Designing a nanobody against stage III sporulation protein D

How can a binder grip a surface where charged and greasy side chains sit side by side? This largely helical site on stage III sporulation protein D from Oscillospiraceae mixes glutamates with alanine, valine, leucine and isoleucine. Covering nonpolar groups is generally favorable, but taking water away from a carboxylate has a cost.

Target sequence: MKERAVRLGEYIAEHGATVRSTARVFGISKSTVHKDISARLPAVQPALYEEVKAIIEKNKQERHIRGGMATKRKYAAQRQREQGR

Starting nanobody (VHH): QVQLVESGGGLVQAGGSLRLSCAASGFTVSSNNMYWYRQAPGKEREWVAAIRKSGGKTRYADSVKGRFTISRDNAKNTVYLQMNSLKPEDTAVYYCNVWILGSSGRYESYWGQGTQVTVSA

None of these binders has been made or assayed, so all structures and outcomes are computed. Numbering runs sequentially along each chain rather than by an antibody scheme. Residues belong to the binder unless marked as the target's.

1. Problem: Arg59 in CDR2 forms a salt bridge with target Glu51, hydrogen-bonds to the backbone of target Ala13, and rests against target Ala13 and Ile55. Is Arg59→Tyr worth pursuing? Solution: Not for binding, which is predicted to be about the same, so the starting design stays. The nanobody docks differently, with Tyr59 only grazing target Glu10 and Gln45, so the tie does not show that tyrosine can do arginine's job.

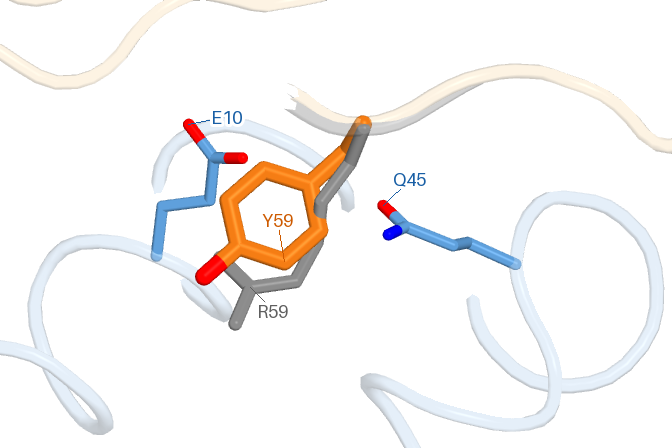
Arg59→Tyr near target Glu10 and Gln45 (blue), with the old side chain gray, the new one orange, and the old binder overlaid on the new pose. Here and below, any dashes link polar atoms that lie close in one sampled model; the text follows the consensus of the predictions, so the two can differ.

2. Problem: Asn33 in CDR1 brushes target Glu51, while Arg106 in CDR3 has no lasting contact. Does Asn33→Asp/Arg106→Pro belong under stronger binder, weaker binder or no change? Solution: Much weaker, by prediction. Asp33 sits near the like charge of target Glu10, and Pro106 makes no steady contact. Tyr35 and Ala50 lose hold of target Glu51, though Arg59 now leans on it. Repulsion is a plausible cause, but proline may also distort CDR3.

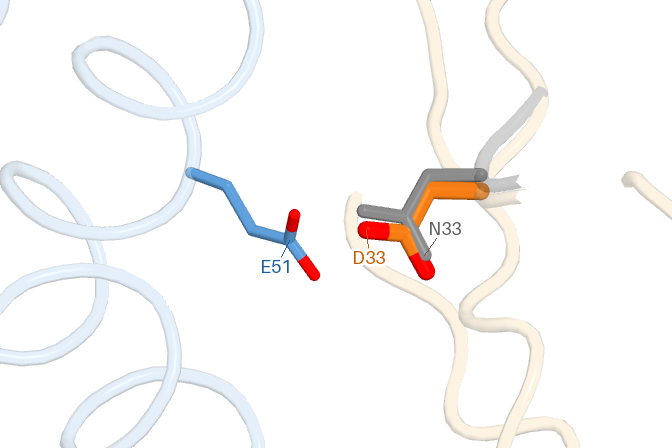
Asn33→Asp, shown with target Glu51.

3. Problem: Tyr35 in CDR1 lies against target Ala47 and Glu51 and hydrogen-bonds to the latter. Does Tyr35→Asn affect binding? Solution: It seems to: predicted binding improves, and this mutant becomes the best design so far. Asn35 hardly reaches target Ala47, but Trp47 and Arg59 now press on target Glu51, and Lys57 hydrogen-bonds to the backbone of target Glu14. Arg59 gives up its packing against target Ala13. Removing the bulky ring may let neighboring residues settle around the target helix.

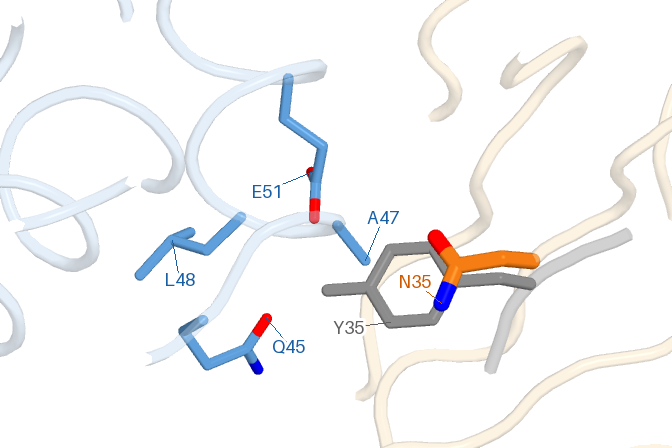
Tyr35→Asn with target Gln45, Ala47, Leu48 and Glu51.

4. Problem: Arg52 in CDR2 forms salt bridges with target Glu10, Glu14 and Glu51 and lies against target Ala13 and Glu51. Is binding increased, decreased or unchanged by Arg52→Lys? Solution: Sharply decreased in the prediction, with no reliable pose. Lysine keeps the charge, so the site probably needs arginine's broad guanidinium group, which can share hydrogen bonds among carboxylates.

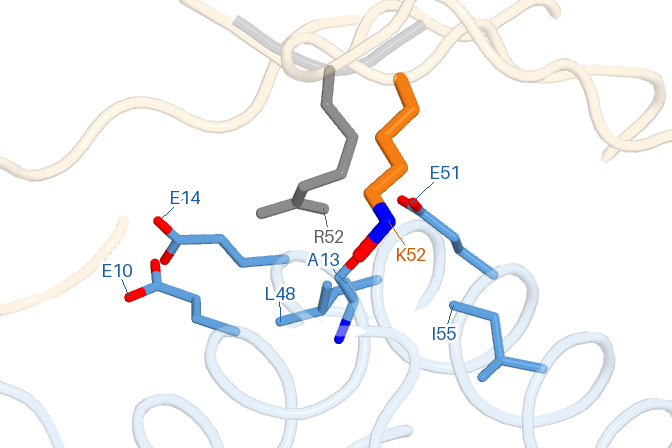
Arg52→Lys with target Glu10, Ala13, Glu14 and Glu51.

5. Problem: Arg59 bonds to the backbone of target Ala13 and lies along target Glu51 and Ile55, while Tyr107 in CDR3 covers target Val6 and Gln45. Would switching to Arg59→Lys/Tyr107→Phe improve on the best design so far? Solution: No, it is a large predicted setback, and the docking becomes uncertain. Both substitutions look conservative, yet losing the guanidinium, the hydroxyl or both appears costly.

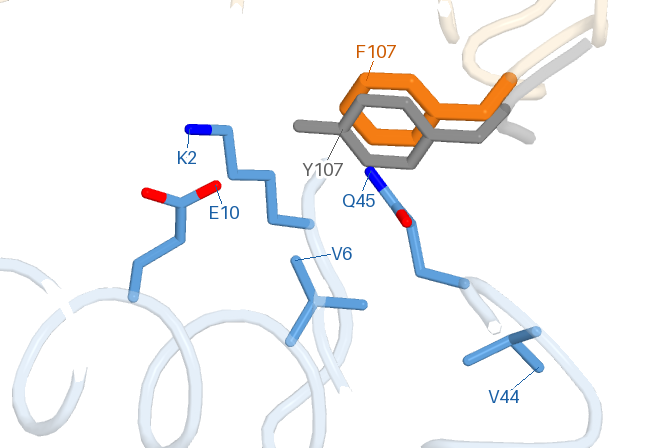
Tyr107→Phe overlaid on the earlier pose, with target Lys2, Val6 and Gln45.

6. Problem: Asn33 lightly touches target Glu10 and Glu51, both salt-bridge partners of Arg52. Is Asn33→Lys/Arg52→Trp worth pursuing? Solution: No, it is predicted to bind far worse. No clear pose emerges. A nearby lysine apparently cannot make up for the lost arginine, although either substitution could be harmful.

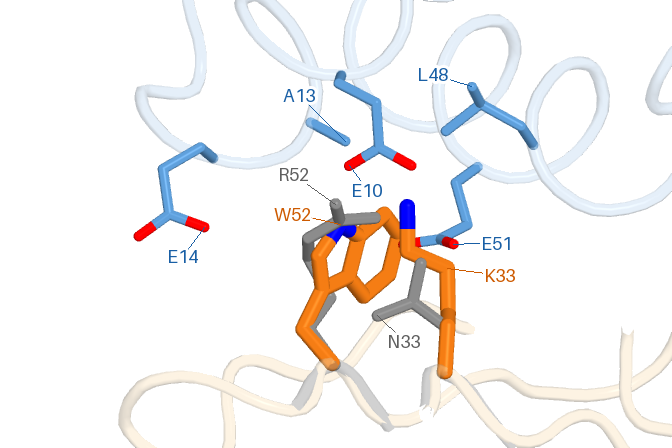
Asn33→Lys/Arg52→Trp overlaid on the earlier pose, with target Glu10, Glu14 and Glu51.

7. Problem: Ala50 in CDR2 sits against target Glu51, and Trp99 in CDR3 against target Gln45 and Pro46. Is Ala50→Arg/Trp99→Leu a stronger binder, a weaker one or no different? Solution: Weaker, as modelled. The nanobody takes another pose, with Arg50 on target Ile55 and Leu99 on target Ala47, Leu48 and Glu51. Arginine may not fit alanine's space, or leucine may poorly replace the ring.

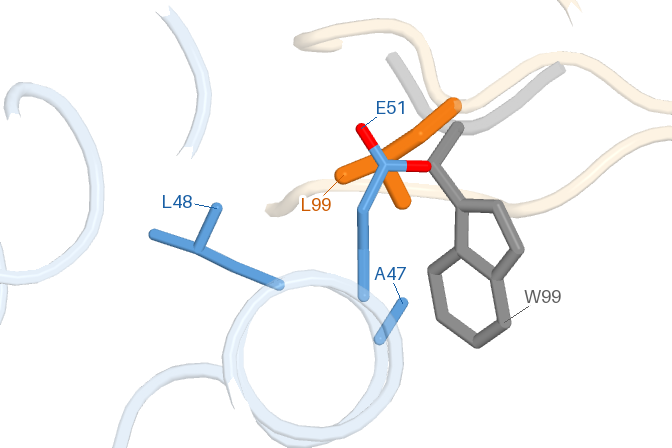
Trp99→Leu with target Ala47, Leu48 and Glu51, the old binder overlaid on the new pose.

8. Problem: Trp99 rests on target Gln45 and Pro46. Does Trp99→Met alone affect binding? Solution: It seems to: computed binding weakens greatly, leaving no dependable pose. Methionine is hydrophobic too, which suggests that the size and flat face of tryptophan matter here.

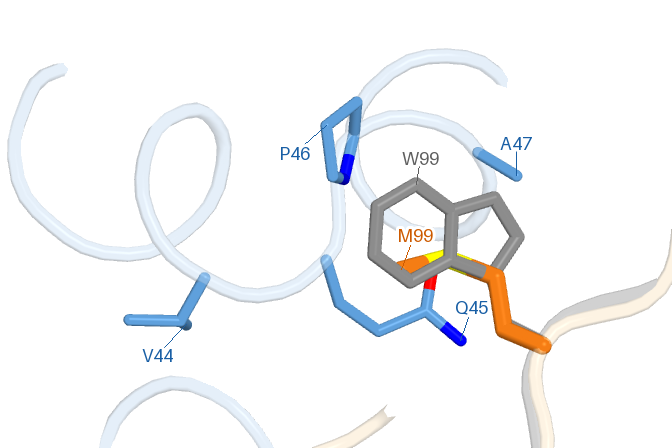
Trp99→Met overlaid on the earlier pose, with target Val44, Gln45, Pro46 and Ala47.

9. Problem: Tyr107 lies over target Val6 and Gln45. Does Tyr107→Pro increase binding, decrease it or leave it unchanged? Solution: Predicted binding decreases steeply, and the binder cannot be placed with confidence. Proline removes the aromatic surface and constrains the backbone, either of which could unsettle CDR3.

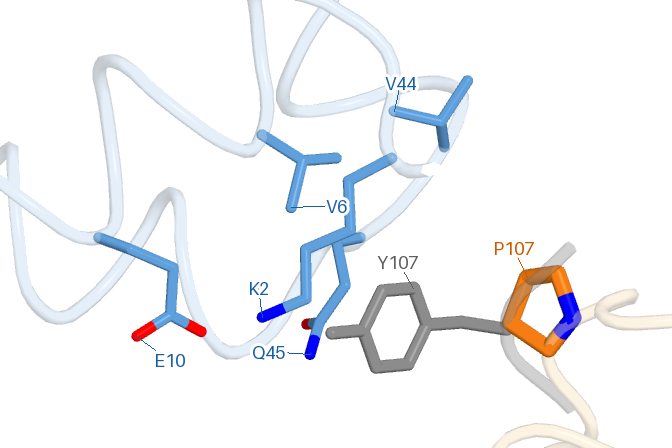
Tyr107→Pro overlaid on the earlier pose, with target Lys2, Val6 and Gln45.

10. Problem: Ser54 in CDR2 skims target Glu14, and Arg59 spans target Ala13, Glu51 and Ile55. Would adopting Ser54→Trp/Arg59→Asp be an improvement? Solution: No, a major setback is predicted, with no settled pose. Aspartate would bring negative charge toward target Glu51, though tryptophan's bulk may share the blame.

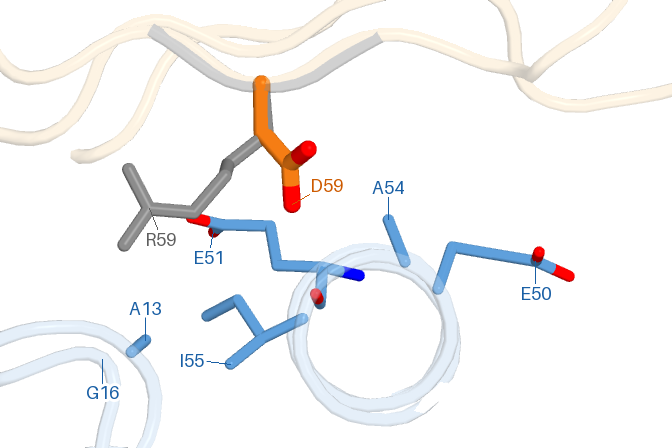
Arg59→Asp overlaid on the earlier pose, with target Ala13, Glu50, Glu51 and Ile55.

11. Problem: Arg59 combines a hydrogen bond to the backbone of target Ala13 with packing against target Glu51 and Ile55. Is Arg59→Leu worth taking further? Solution: No, modelled binding is far worse and the pose is unresolved. Leucine offers nonpolar surface but lacks the reach, charge and hydrogen-bond donors that probably suit this spot.

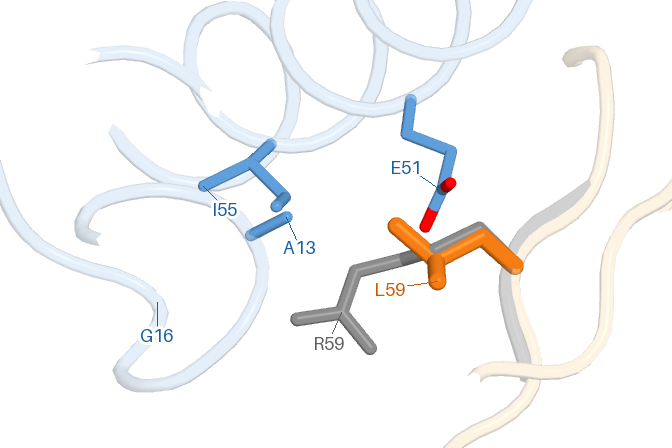
Arg59→Leu overlaid on the earlier pose, with target Ala13, Glu51 and Ile55.

12. Problem: Asn33 just reaches target Glu10 and Glu51, and Tyr107 contacts target Val6 and Gln45. Where does Asn33→Tyr/Tyr107→Arg fall: stronger, weaker or no change? Solution: Far weaker in the prediction, without a trustworthy pose. Losing the ring at 107 is a reasonable suspect, but a larger residue at 33 could also crowd the interface.

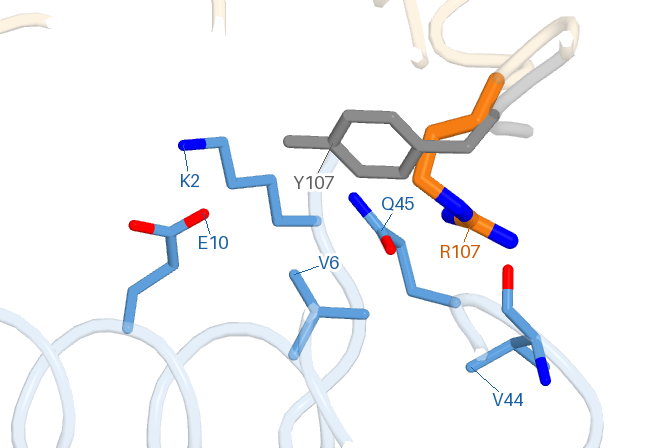
Tyr107→Arg overlaid on the earlier pose, with target Lys2, Val6, Glu10 and Gln45.

13. Problem: Ser54 makes only glancing contact with target Glu14. Does Ser54→Asp matter for binding? Solution: Apparently so: predicted binding weakens severely, and no pose is convincing. The new carboxylate probably repels target Glu14. Charge acts at a distance, so even a marginal position can matter.

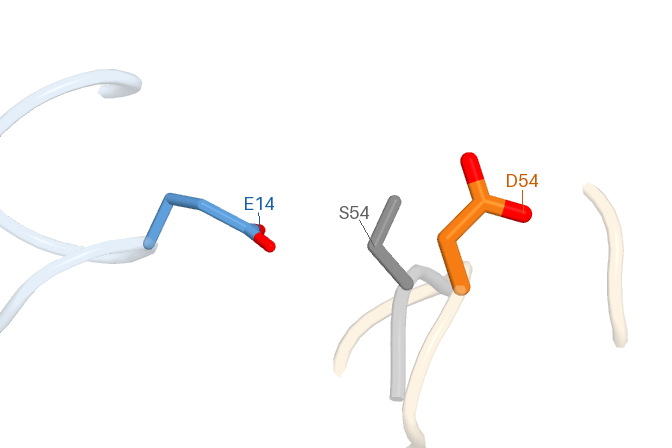
Ser54→Asp overlaid on the earlier pose, with target Glu14.

14. Problem: Ser54 grazes target Glu14, and Gly105 in CDR3 grazes target Met1. With Ser54→Thr/Gly105→Val, is binding increased, decreased or unchanged? Solution: Essentially unchanged, as computed, and neither substitution is kept. Thr54 retains a hydroxyl and the same light contact. Val105 now nestles against target Met1, but covering a chain end that may be mobile perhaps earns little.

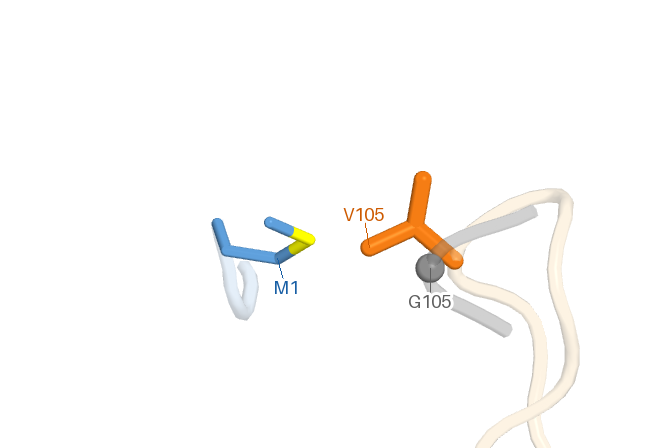
Gly105→Val with target Met1.

15. Problem: Arg59 contacts target Ala13, Glu51 and Ile55. Would Arg59→Tyr improve the best design so far, now that it carries Asn35? Solution: No, it is a large predicted setback. The pose shifts, and Tyr59 lies on target Ala47 and Glu50 and hydrogen-bonds to target Glu51. Trp47, Ala50 and Trp99 gain target Pro46, Ala47 and Val44, respectively, but Trp47 and Ala50 leave target Glu51, and Arg52 leaves target Ala13. The same substitution is neutral in mutant 1, suggesting that the fit with Asn35 depends more on arginine.

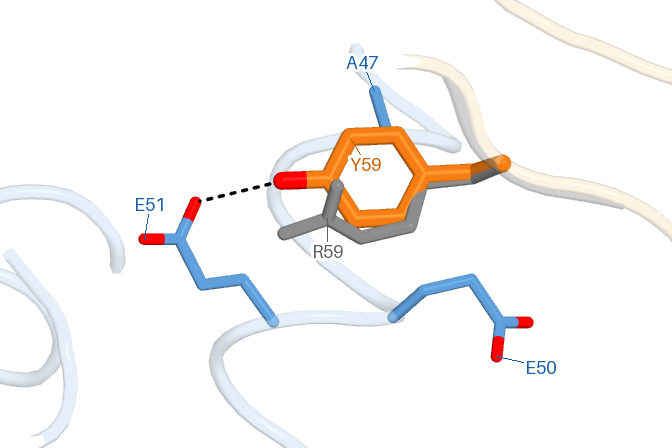
Arg59→Tyr with target Ala47, Glu50 and Glu51, the old binder overlaid on the new pose.

16. Problem: Arg52 pairs with the target's glutamates, while Arg59 holds the backbone of target Ala13. Is Arg52→Met/Arg59→Tyr worth pursuing? Solution: No, it is expected to bind far worse, and its placement is uncertain. Removing both arginines probably leaves the acidic patch without suitable partners.

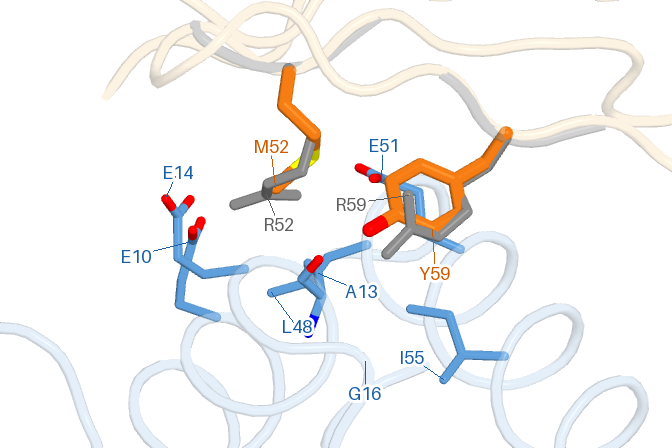
Arg52→Met/Arg59→Tyr overlaid on the earlier pose, with target Glu10, Ala13, Glu14, Glu51 and Ile55.

17. Problem: Ser54 and Gly105 make faint contact with target Glu14 and Met1, respectively. Should Ser54→Asp/Gly105→Ser be sorted as stronger, weaker or no change? Solution: Much weaker, by prediction. The binder shifts, and neither new residue keeps a steady contact. Since Asp54 alone is damaging in mutant 13, its charge is the likelier cause.

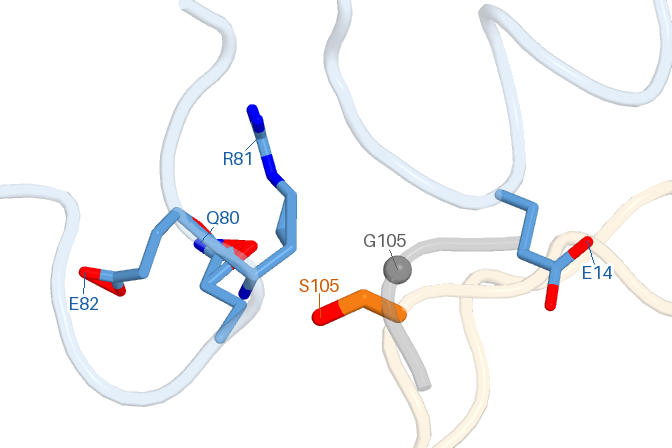
Gly105→Ser with target Glu14, Gln80, Arg81 and Glu82, the old binder overlaid on the new pose.

18. Problem: Lys57 in CDR2 hydrogen-bonds to the backbone of target Glu14, and Leu101 in CDR3 rests on target Lys2. Does Lys57→Leu/Leu101→Trp affect binding? Solution: It seems to: predicted binding improves, making this the best design so far. Leu57 only brushes target Ala13 and Glu14. Trp101 lies against target Lys2, and Tyr107 gains both packing and a hydrogen bond with that lysine. Aromatic rings suit lysine's long, charged side chain, which may explain the gain, but neither substitution is tested alone.

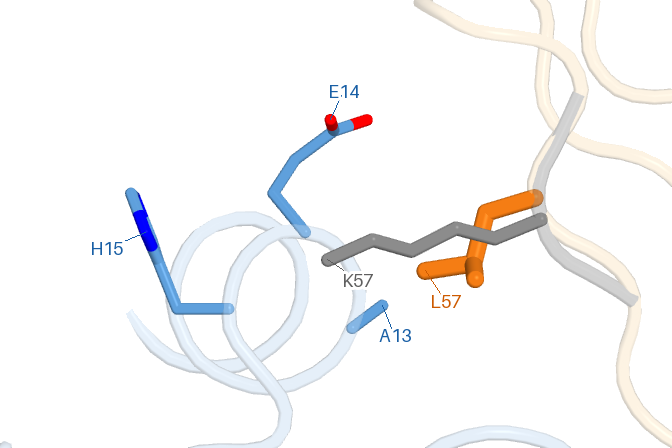
Lys57→Leu with target Ala13, Glu14 and His15.

19. Problem: Arg52 now forms salt bridges with target Glu14 and Glu51 and presses on target Ala13 and Glu51. Would moving to Arg52→Tyr improve binding? Solution: No, the predicted setback is large, with no reliable pose. Tyrosine can donate a hydrogen bond, but a neutral ring probably cannot satisfy these carboxylates.

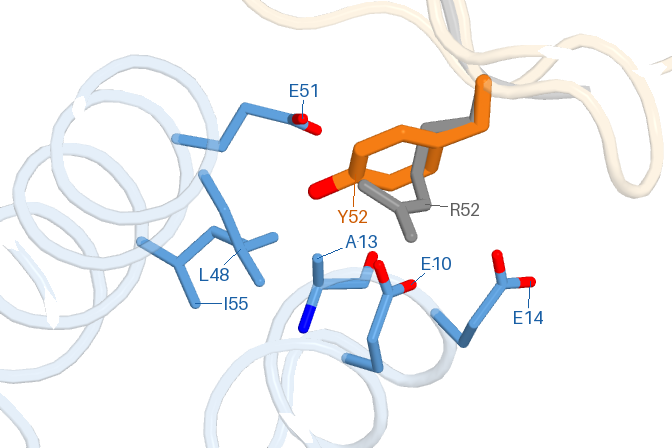
Arg52→Tyr overlaid on the earlier pose, with target Glu10, Ala13, Glu14 and Glu51.

The best design overall is mutant 18, carrying Tyr35→Asn/Lys57→Leu/Leu101→Trp. It is predicted to bind far better than the starting nanobody, and its interface is modelled with confidence.

Final sequence: QVQLVESGGGLVQAGGSLRLSCAASGFTVSSNNMNWYRQAPGKEREWVAAIRKSGGLTRYADSVKGRFTISRDNAKNTVYLQMNSLKPEDTAVYYCNVWIWGSSGRYESYWGQGTQVTVSA

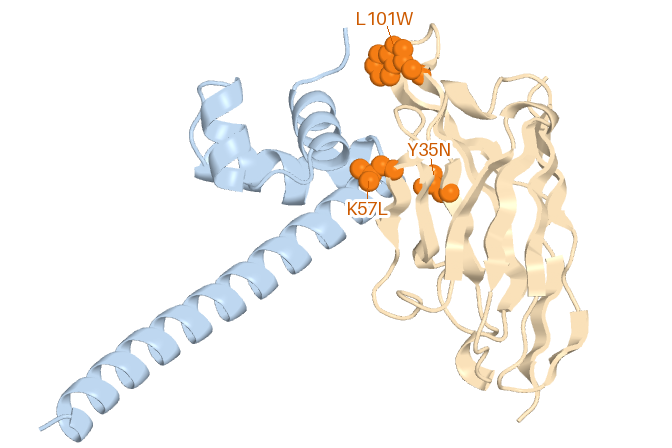
The final complex, with the target pale blue, the binder pale orange and the side chains that differ from the start as orange spheres.

What does this target want from a binder? At the acidic patch, the predictions favor Arg52 for salt bridges with target Glu14 and Glu51, and Arg59 for reaching the backbone of target Ala13 while covering target Glu51 and Ile55. Framework Trp47 and small Ala50 also sit against target Glu51, and nearby, asparagine is preferred to tyrosine at 35.

In CDR3 the predictions favor aromatic side chains: Trp99 on target Gln45 and Pro46, and Tyr107 on target Lys2, Val6 and Gln45. Trp101 also covers target Lys2, though its benefit is seen only together with Leu57.

They argue against replacing either arginine, even with lysine at 52, and against giving up the rings at 99 and 107. Acidic residues near the target's glutamates also look unfavorable, most clearly at 54, where small, neutral serine or threonine is tolerated.